The target is a bacterial antibiotic biosynthesis monooxygenase: MYGLMGRMIAQPGKRDELIAILLEGTDTMPGCLSYVVAKDAKDDNAIWVTEVWDSKDSHAASLKLPAVQSAIARGRPLIAGFDSYTETVPMGGVGLPR

The starting antibody Fv, numbered sequentially along each chain (H: for heavy, L: for light, no prefix for the target): VH: QVQLQESGPGLVKPSETLSLTCTVSGFSVSRSQWHWVRQAPGKGLEWLGVIFPLGFTYYNTPFTSRLTISVDTSKNQFSLKLSSVTAADTAVYYCARLTHLDNHHWGQGTLVTVSS VL: EIVLTQSPDFQSVTPKEKVTITCRASQSVSKYLHWYQQKPDQSPKLLIKHASELQSGIPSRFSGSGSGTDFTLTINSLEAEDAATYYCQQSSSLPRTFGQGTKLEIK

In silico complex, binder last:
Amino acid sequence: MYGLMGRMIAQPGKRDELIAILLEGTDTMPGCLSYVVAKDAKDDNAIWVTEVWDSKDSHAASLKLPAVQSAIARGRPLIAGFDSYTETVPMGGVGLPR
Amino acid sequence: QVQLQESGPGLVKPSETLSLTCTVSGFSVSRSQWHWVRQAPGKGLEWLGVIFPLGFTYYNTPFTSRLTISVDTSKNQFSLKLSSVTAADTAVYYCARLTHLDNHHWGQGTLVTVSS
Amino acid sequence: EIVLTQSPDFQSVTPKEKVTITCRASQSVSKYLHWYQQKPDQSPKLLIKHASELQSGIPSRFSGSGSGTDFTLTINSLEAEDAATYYCQQSSSLPRTFGQGTKLEIK
């Protein structure tokens, strides 16, 4: 399994719009096992995104999907920063395959 | 420890392309946002642009037609190209990691002079 | 674009006195306002992040305050080594912007 964790900062007043766009891009992504978008509890502009994929190649292939490319193009002007972006090796968990 | 180091020619002719590289040590270039900032002699700091993870960029308005920022993951570097330079582009150029959480890291700066 | 206006542009200061530098943003930057010190021929050095968060290794005589549009950097009991140029910078929006700078000199 291949994991990603990131913290993004939205442009002022744009966090909810950016979250909506991020969630649109998740409708159909082959090999995606988990995709969680969350508001930061303390920073009104910050978003956490946590992803689990069956492979790194499945994640790379997802970036070429028309729906994902559309979401990226619409989301990009709403981003003010990326505070962290970390690859992980998921070992399992509730909701993930054994 | 994260360290940033600028490299490139100190002299560039007018109308040519200014090209600089920042070598990143102690952190993966693919896992952060990376900035270029410049300072003309005796002047203030001017933000040029940023490259984010997954390679997308944002350039300051005066530079949108001339500036390219890119990443080379194999060398753990990011770079700046500024086309069609004039004497007004003479400055000290800094690469920097400027995140919201912390870890404001700057290179030492490199002077680029635009002259015939 | 968010314009940051610092005051004063220049100040000549007696050691051990209190110094106040202000930064006004043209629109709210919330707490995403940072203060840098720059000495000649050196890179900018972060003093304060998020308006008031003193960075490790920075003397406690430095402090920051403010939120929204009005921010202050304070140096209590100025020392000779504090002669430098000070910049505010916002990270609320793209493009990032810096204030024009405040140069402090020792009398």

All structures and binding changes here are computed predictions, not measurements.

## Design 1: H:98 and L:30

This design evaluates L to F at position H:98 and S to D at position L:30. It is predicted to bind far more weakly than the starting binder, so both replacements are dropped. Neither original residue has a stable target contact, and the variant cannot be placed reliably on the target, so contacts don't explain the loss.

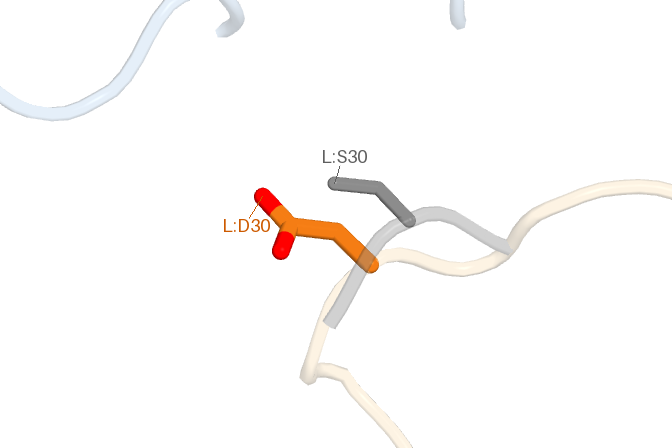
S to D at position L:30, with the old side chain gray and the new one orange; target residues, blue in close-ups, are too distant to appear. Only one of the repeated predictions is pictured each time, with dashes for its possible hydrogen bonds; only those that persist from model to model count as bonds in the text.

## Design 2: H:33

Taken alone, Q to E at position H:33 is expected to tighten binding. Both side chains have a similar shape, and the hydrogen bond to the F82 backbone survives while packing shifts from F82 to G81. Elsewhere, H:F52 picks up A80 and L:S93 picks up P12, while H:H100 loses a hydrogen bond to D83 and H:L101 leaves R7. The gain may come from this reseating. This becomes the best design so far.

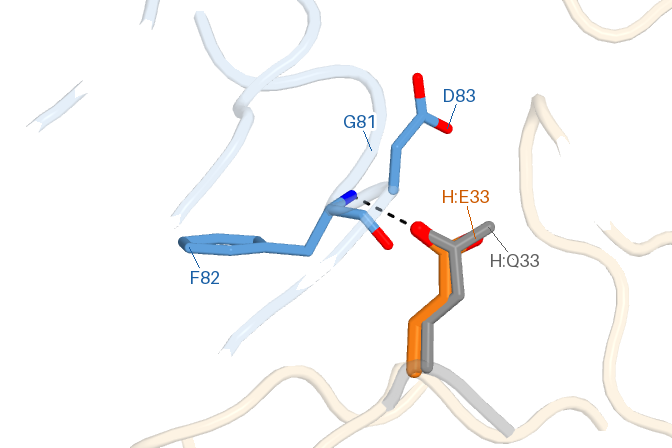
Q to E at position H:33, beside target G81, F82 and D83.

## Design 3: H:53 and L:94

Two changes are made: P to E at position H:53 and L to R at position L:94. The predicted outcome is a steep decline, and neither is kept. H:P53 had rested against F82 and Y85, while L:L94 touched A80 and hydrogen-bonded to Q11 through its backbone. Charged groups may suit these nonpolar contacts poorly, but there is no reliable structure of the variant to check.

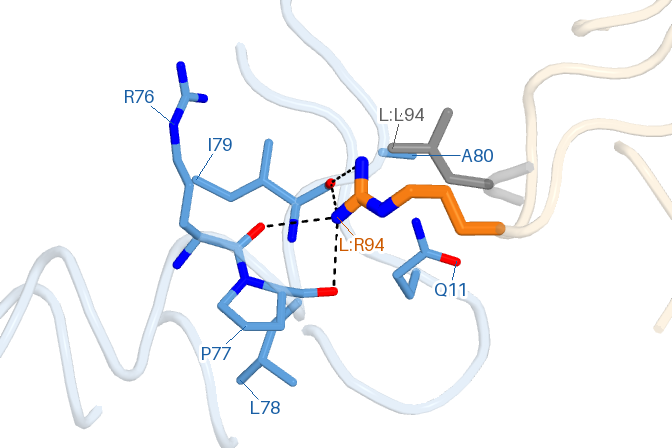
L to R at position L:94, near target Q11 and R76 through A80.

## Design 4: H:31 and H:100

In the first and third heavy-chain loops, R to G at position H:31 and H to R at position H:100 strengthen predicted binding. H:H100 lay against I9 and D83, with a backbone hydrogen bond to D83. The longer, positive arginine keeps I9 and forms salt bridges with D43 and D83, though it approaches the like-charged R7. H:G31 gives up most of the old Y85 contact. The salt bridges plausibly drive the gain, but neither replacement is tested separately. Both carry forward.

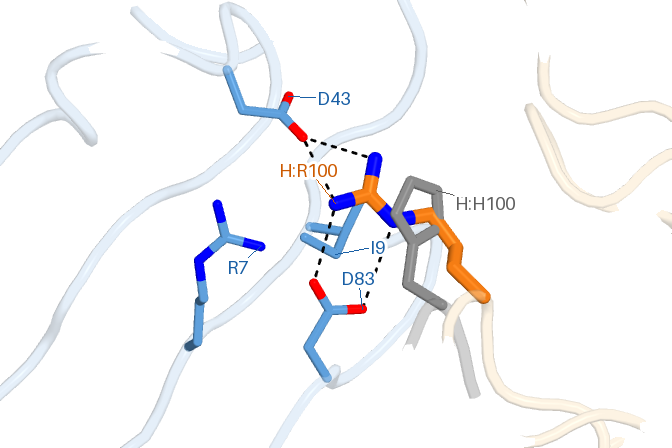
H to R at position H:100, among target R7, I9, D43 and D83.

## Design 5: H:53

Here P to Y at position H:53 sharply lowers predicted binding relative to the best design so far. Tyrosine still meets F82 and Y85, and H:G31 gains a backbone hydrogen bond with Y85. However, H:L54 comes off Y85 and H:R100 loses its D83 salt bridge. Exchanging a compact, rigid proline for a bulky ring probably shifts how the loops sit. Proline stays.

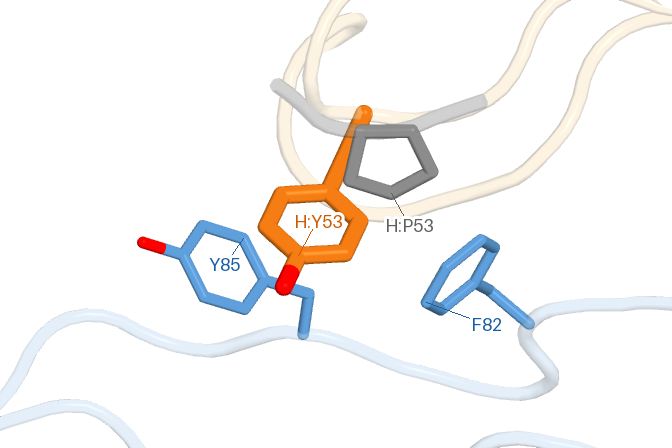
P to Y at position H:53, against target F82 and Y85.

## Design 6: H:100 and L:94

Next come R to L at position H:100 and L to F at position L:94. This binder is predicted to bind far more weakly than the best design so far and is discarded. H:L100 touches I9 and A80 but cannot form salt bridges with D43 or D83. L:F94 lies on A80 and G81 without the backbone hydrogen bond to Q11. Nonpolar contact seems a poor substitute for those polar links, though either replacement could dominate.

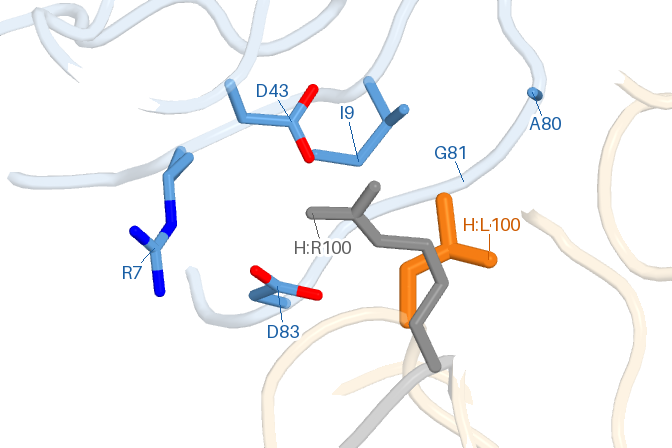
R to L at position H:100, with target R7, I9, D43, A80, G81 and D83.

## Design 7: H:101 and L:96

The variant with L to K at position H:101 and R to F at position L:96 is expected to bind about as tightly as the best design so far. H:K101 keeps the D83 contact and adds a backbone hydrogen bond to it, but sits against the positive R7. L:F96 loses the hydrogen bond to the A80 backbone. H:G31 and H:E33 gain backbone hydrogen bonds, while H:R100 loses its D83 salt bridge. Gains and losses may cancel, and neither replacement is adopted.

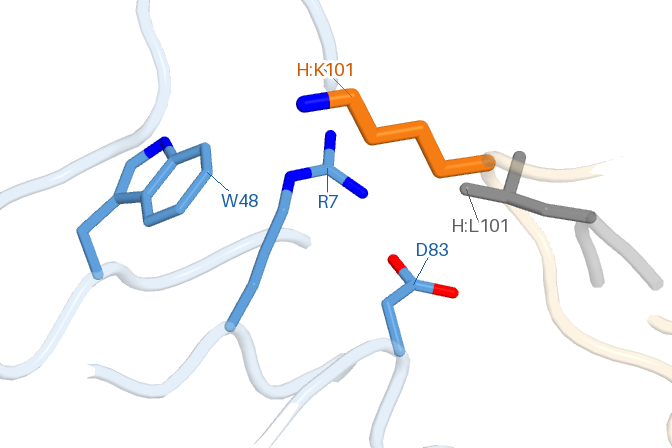
L to K at position H:101, near target R7, W48 and D83.

## Design 8: H:54 and H:101

The binder receives L to P at position H:54 and L to R at position H:101. The result is a large drop in predicted binding, so both leucines stay. H:L54 had leaned on Y85, whereas proline only grazes L63 and Y85 and may distort the loop. H:R101 keeps the D83 contact but brings positive charge near R7. Lysine did that too in design 7 without a net loss, which casts some suspicion on the proline.

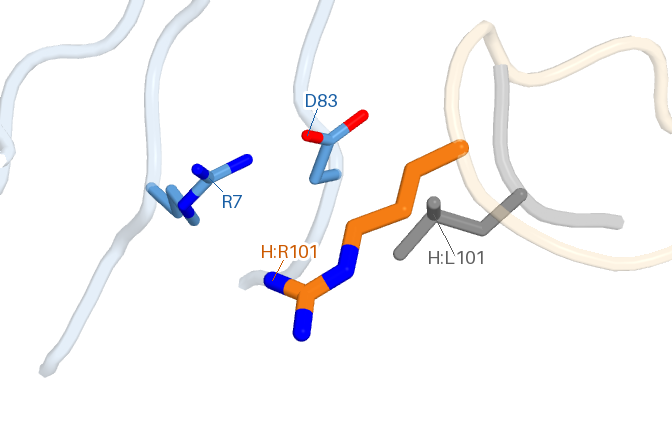
L to R at position H:101, beside target R7 and D83.

## Design 9: H:99 and L:92

In the third loop of each chain, T to Y at position H:99 and S to V at position L:92 greatly weaken modelled binding. H:T99 only brushed F82, while tyrosine contacts D83 and hydrogen-bonds to its backbone. L:V92, like the serine, makes only glancing contact around P12 and A80. These contacts don't account for the decline. Both replacements are dropped.

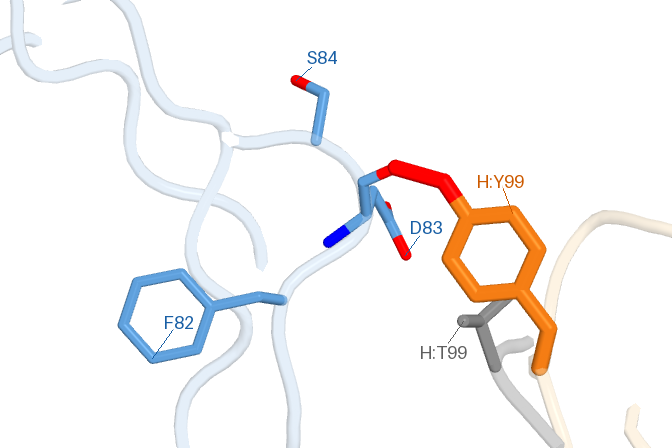
T to Y at position H:99, alongside target F82, D83 and S84.

## Design 10: H:33 and H:53

Here E to Y at position H:33 and P to I at position H:53 lower predicted binding severely, and neither is retained. The original residues both meet F82, one through a hydrogen bond to its backbone and the other by packing. Larger side chains may crowd this strand, but the variant's placement is too uncertain to give new contacts.

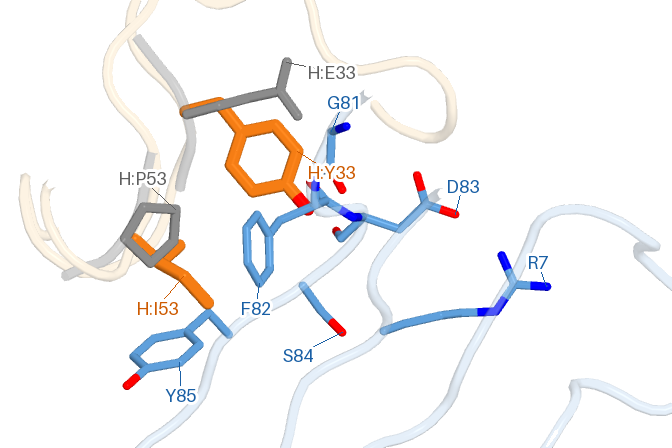
E to Y at position H:33 and P to I at position H:53, laid onto the earlier design's pose near target R7 and G81 through Y85.

## Design 11: H:33 and L:32

This design tests E to S at position H:33 and Y to H at position L:32. Its computed binding is far weaker than that of the best design so far, so it is set aside. Serine still hydrogen-bonds to the F82 backbone and adds a backbone-to-backbone bond there. The shorter L:H32 loses tyrosine's hydrogen bond to D43, and H:R100 loses its D83 salt bridge. Reduced contact with these acidic residues may be responsible, though losing the glutamate could also matter.

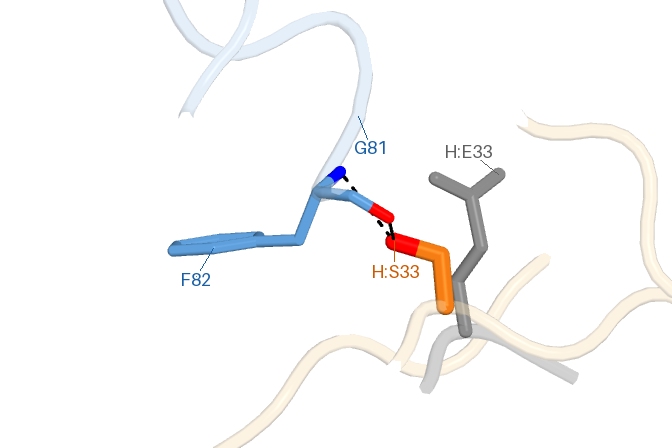
E to S at position H:33, next to target G81 and F82.

## Design 12: H:31 and H:53

The variant combining G to Y at position H:31 and P to Y at position H:53 is expected to bind much less tightly than the best design so far. H:Y31 reaches Y85 and E87, hydrogen-bonding to the latter, where glycine hardly made contact. Yet H:L54 again leaves Y85 and H:R100 again loses its D83 bridge. This echoes design 5, suggesting that the added contacts cannot rescue H:Y53. Neither replacement is kept.

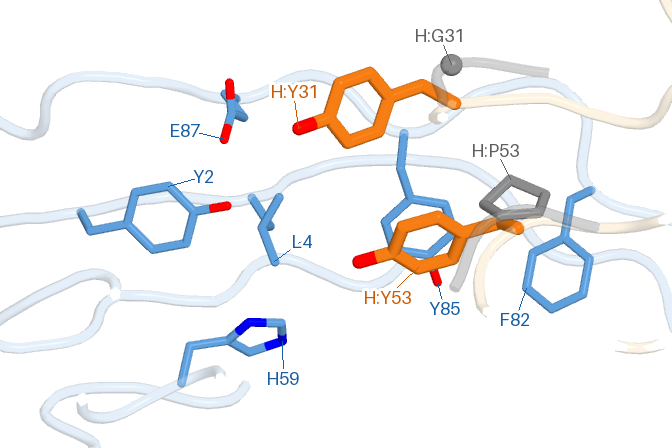
G to Y at position H:31 and P to Y at position H:53, with target residues including F82, Y85 and E87.

## Design 13: H:99

A single change is made: T to G at position H:99. The predicted outcome is a decline, so threonine stays. Only a faint touch on F82 disappears, and H:R100 even gains packing against D83, so the contacts explain little. Glycine may leave the loop too flexible, whereas the small, branched threonine could help hold its shape.

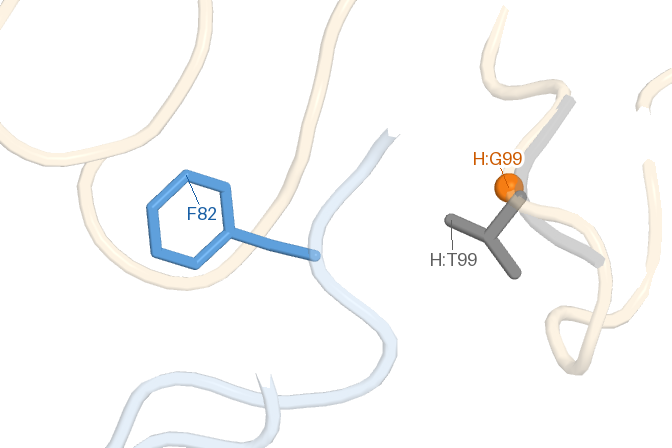
T to G at position H:99, near target F82.

## Design 14: H:52 and L:93

In the second heavy and third light loops, F to V at position H:52 and S to N at position L:93 weaken predicted binding. The H:F52 ring spans I79 through F82, while valine reaches only F82. L:N93 touches P12 as serine did, but neighboring L:L94 loses its Q11 hydrogen bond. Lost aromatic coverage is a likely cause, apparently not offset by new hydrogen bonds to the target backbone from H:31 through H:33. Both replacements are dropped.

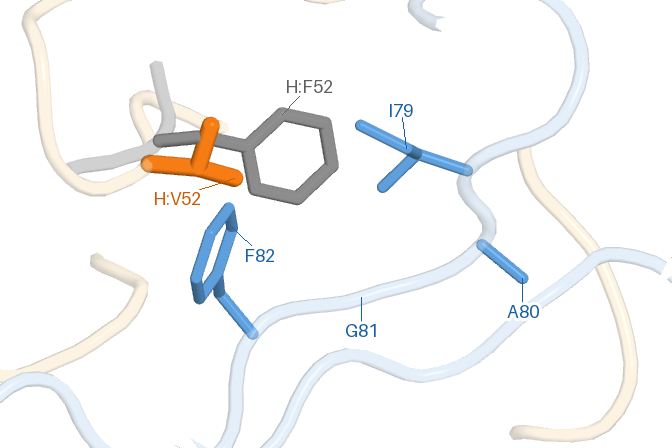
F to V at position H:52, over target I79, A80, G81 and F82.

## Design 15: H:56 and L:92

Here F to I at position H:56 and S to I at position L:92 raise predicted binding. H:I56 keeps phenylalanine's contacts with I72 and R76, so an aromatic ring seems unnecessary on this helix. L:I92 settles against P12, which serine only skimmed, as did the shorter valine in design 9. The extra nonpolar reach may explain the gain, though the two effects aren't separated. Both join the best design so far.

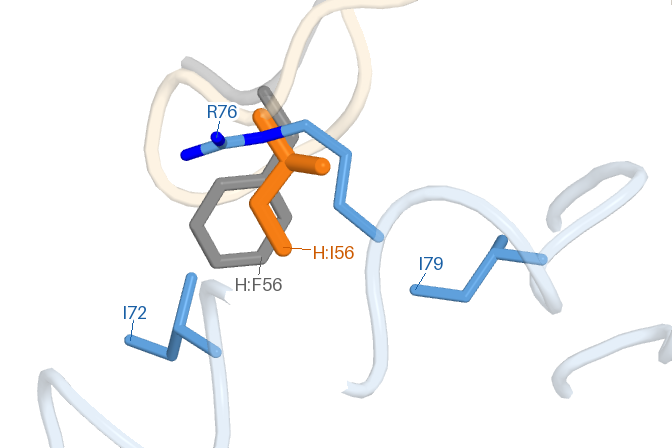
F to I at position H:56, beside target I72, R76 and I79.

## Design 16: H:56 and L:96

This design evaluates I to A at position H:56 and R to M at position L:96. It is predicted to bind more weakly than the best design so far and is not kept. Alanine retains R76 but no longer reaches I72. Methionine lacks arginine's side-chain donors and loses the hydrogen bond to the A80 backbone. Either loss could matter, although design 7 gave up that bond without a net penalty.

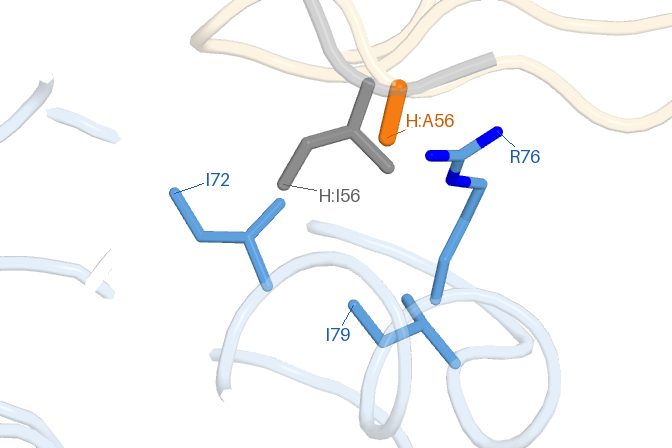
I to A at position H:56, beside target I72, R76 and I79.

## The overall best and what the predictions favor

Design 15 is the overall best, predicted to bind far better than the start. It carries H:G31, H:E33, H:I56, H:R100 and L:I92.

Its sequence: VH: QVQLQESGPGLVKPSETLSLTCTVSGFSVSGSEWHWVRQAPGKGLEWLGVIFPLGITYYNTPFTSRLTISVDTSKNQFSLKLSSVTAADTAVYYCARLTRLDNHHWGQGTLVTVSS VL: EIVLTQSPDFQSVTPKEKVTITCRASQSVSKYLHWYQQKPDQSPKLLIKHASELQSGIPSRFSGSGSGTDFTLTINSLEAEDAATYYCQQSISLPRTFGQGTKLEIK

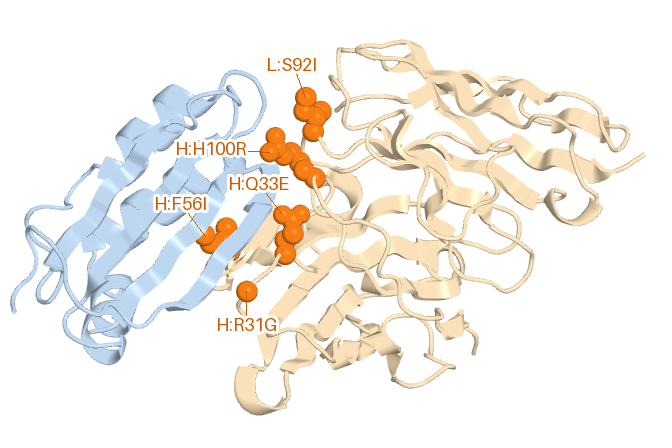
The whole final complex, with the target pale blue, the binder pale orange and side chains that differ from the start as orange spheres.

The predictions favor a binder that covers the target's I79 to Y85 stretch with well-fitted nonpolar side chains and hydrogen-bonds to its backbone. That means an aromatic ring at H:52, proline at H:53, leucine at H:54 and glutamate at H:33 by F82. Around this core, they favor arginine at H:100, which lies on I9 and pairs with D43; its D83 bridge comes and goes and is absent from the final model. Isoleucine suits H:56 against I72 and R76, and L:92 against P12. H:L101 touches D83, L:L94 holds Q11 and A80, and L:R96 bonds to the A80 backbone.

The clearest things to avoid are tyrosine at H:53 and glycine at H:99, each unfavorable on its own. Paired replacements argue more tentatively against shrinking H:52 or H:56, removing the H:100 charge, putting proline at H:54, placing charges at H:53 and L:94, or replacing L:Y32. Extra contacts alone are a poor guide, since several designs gain hydrogen bonds and are still predicted to bind less well.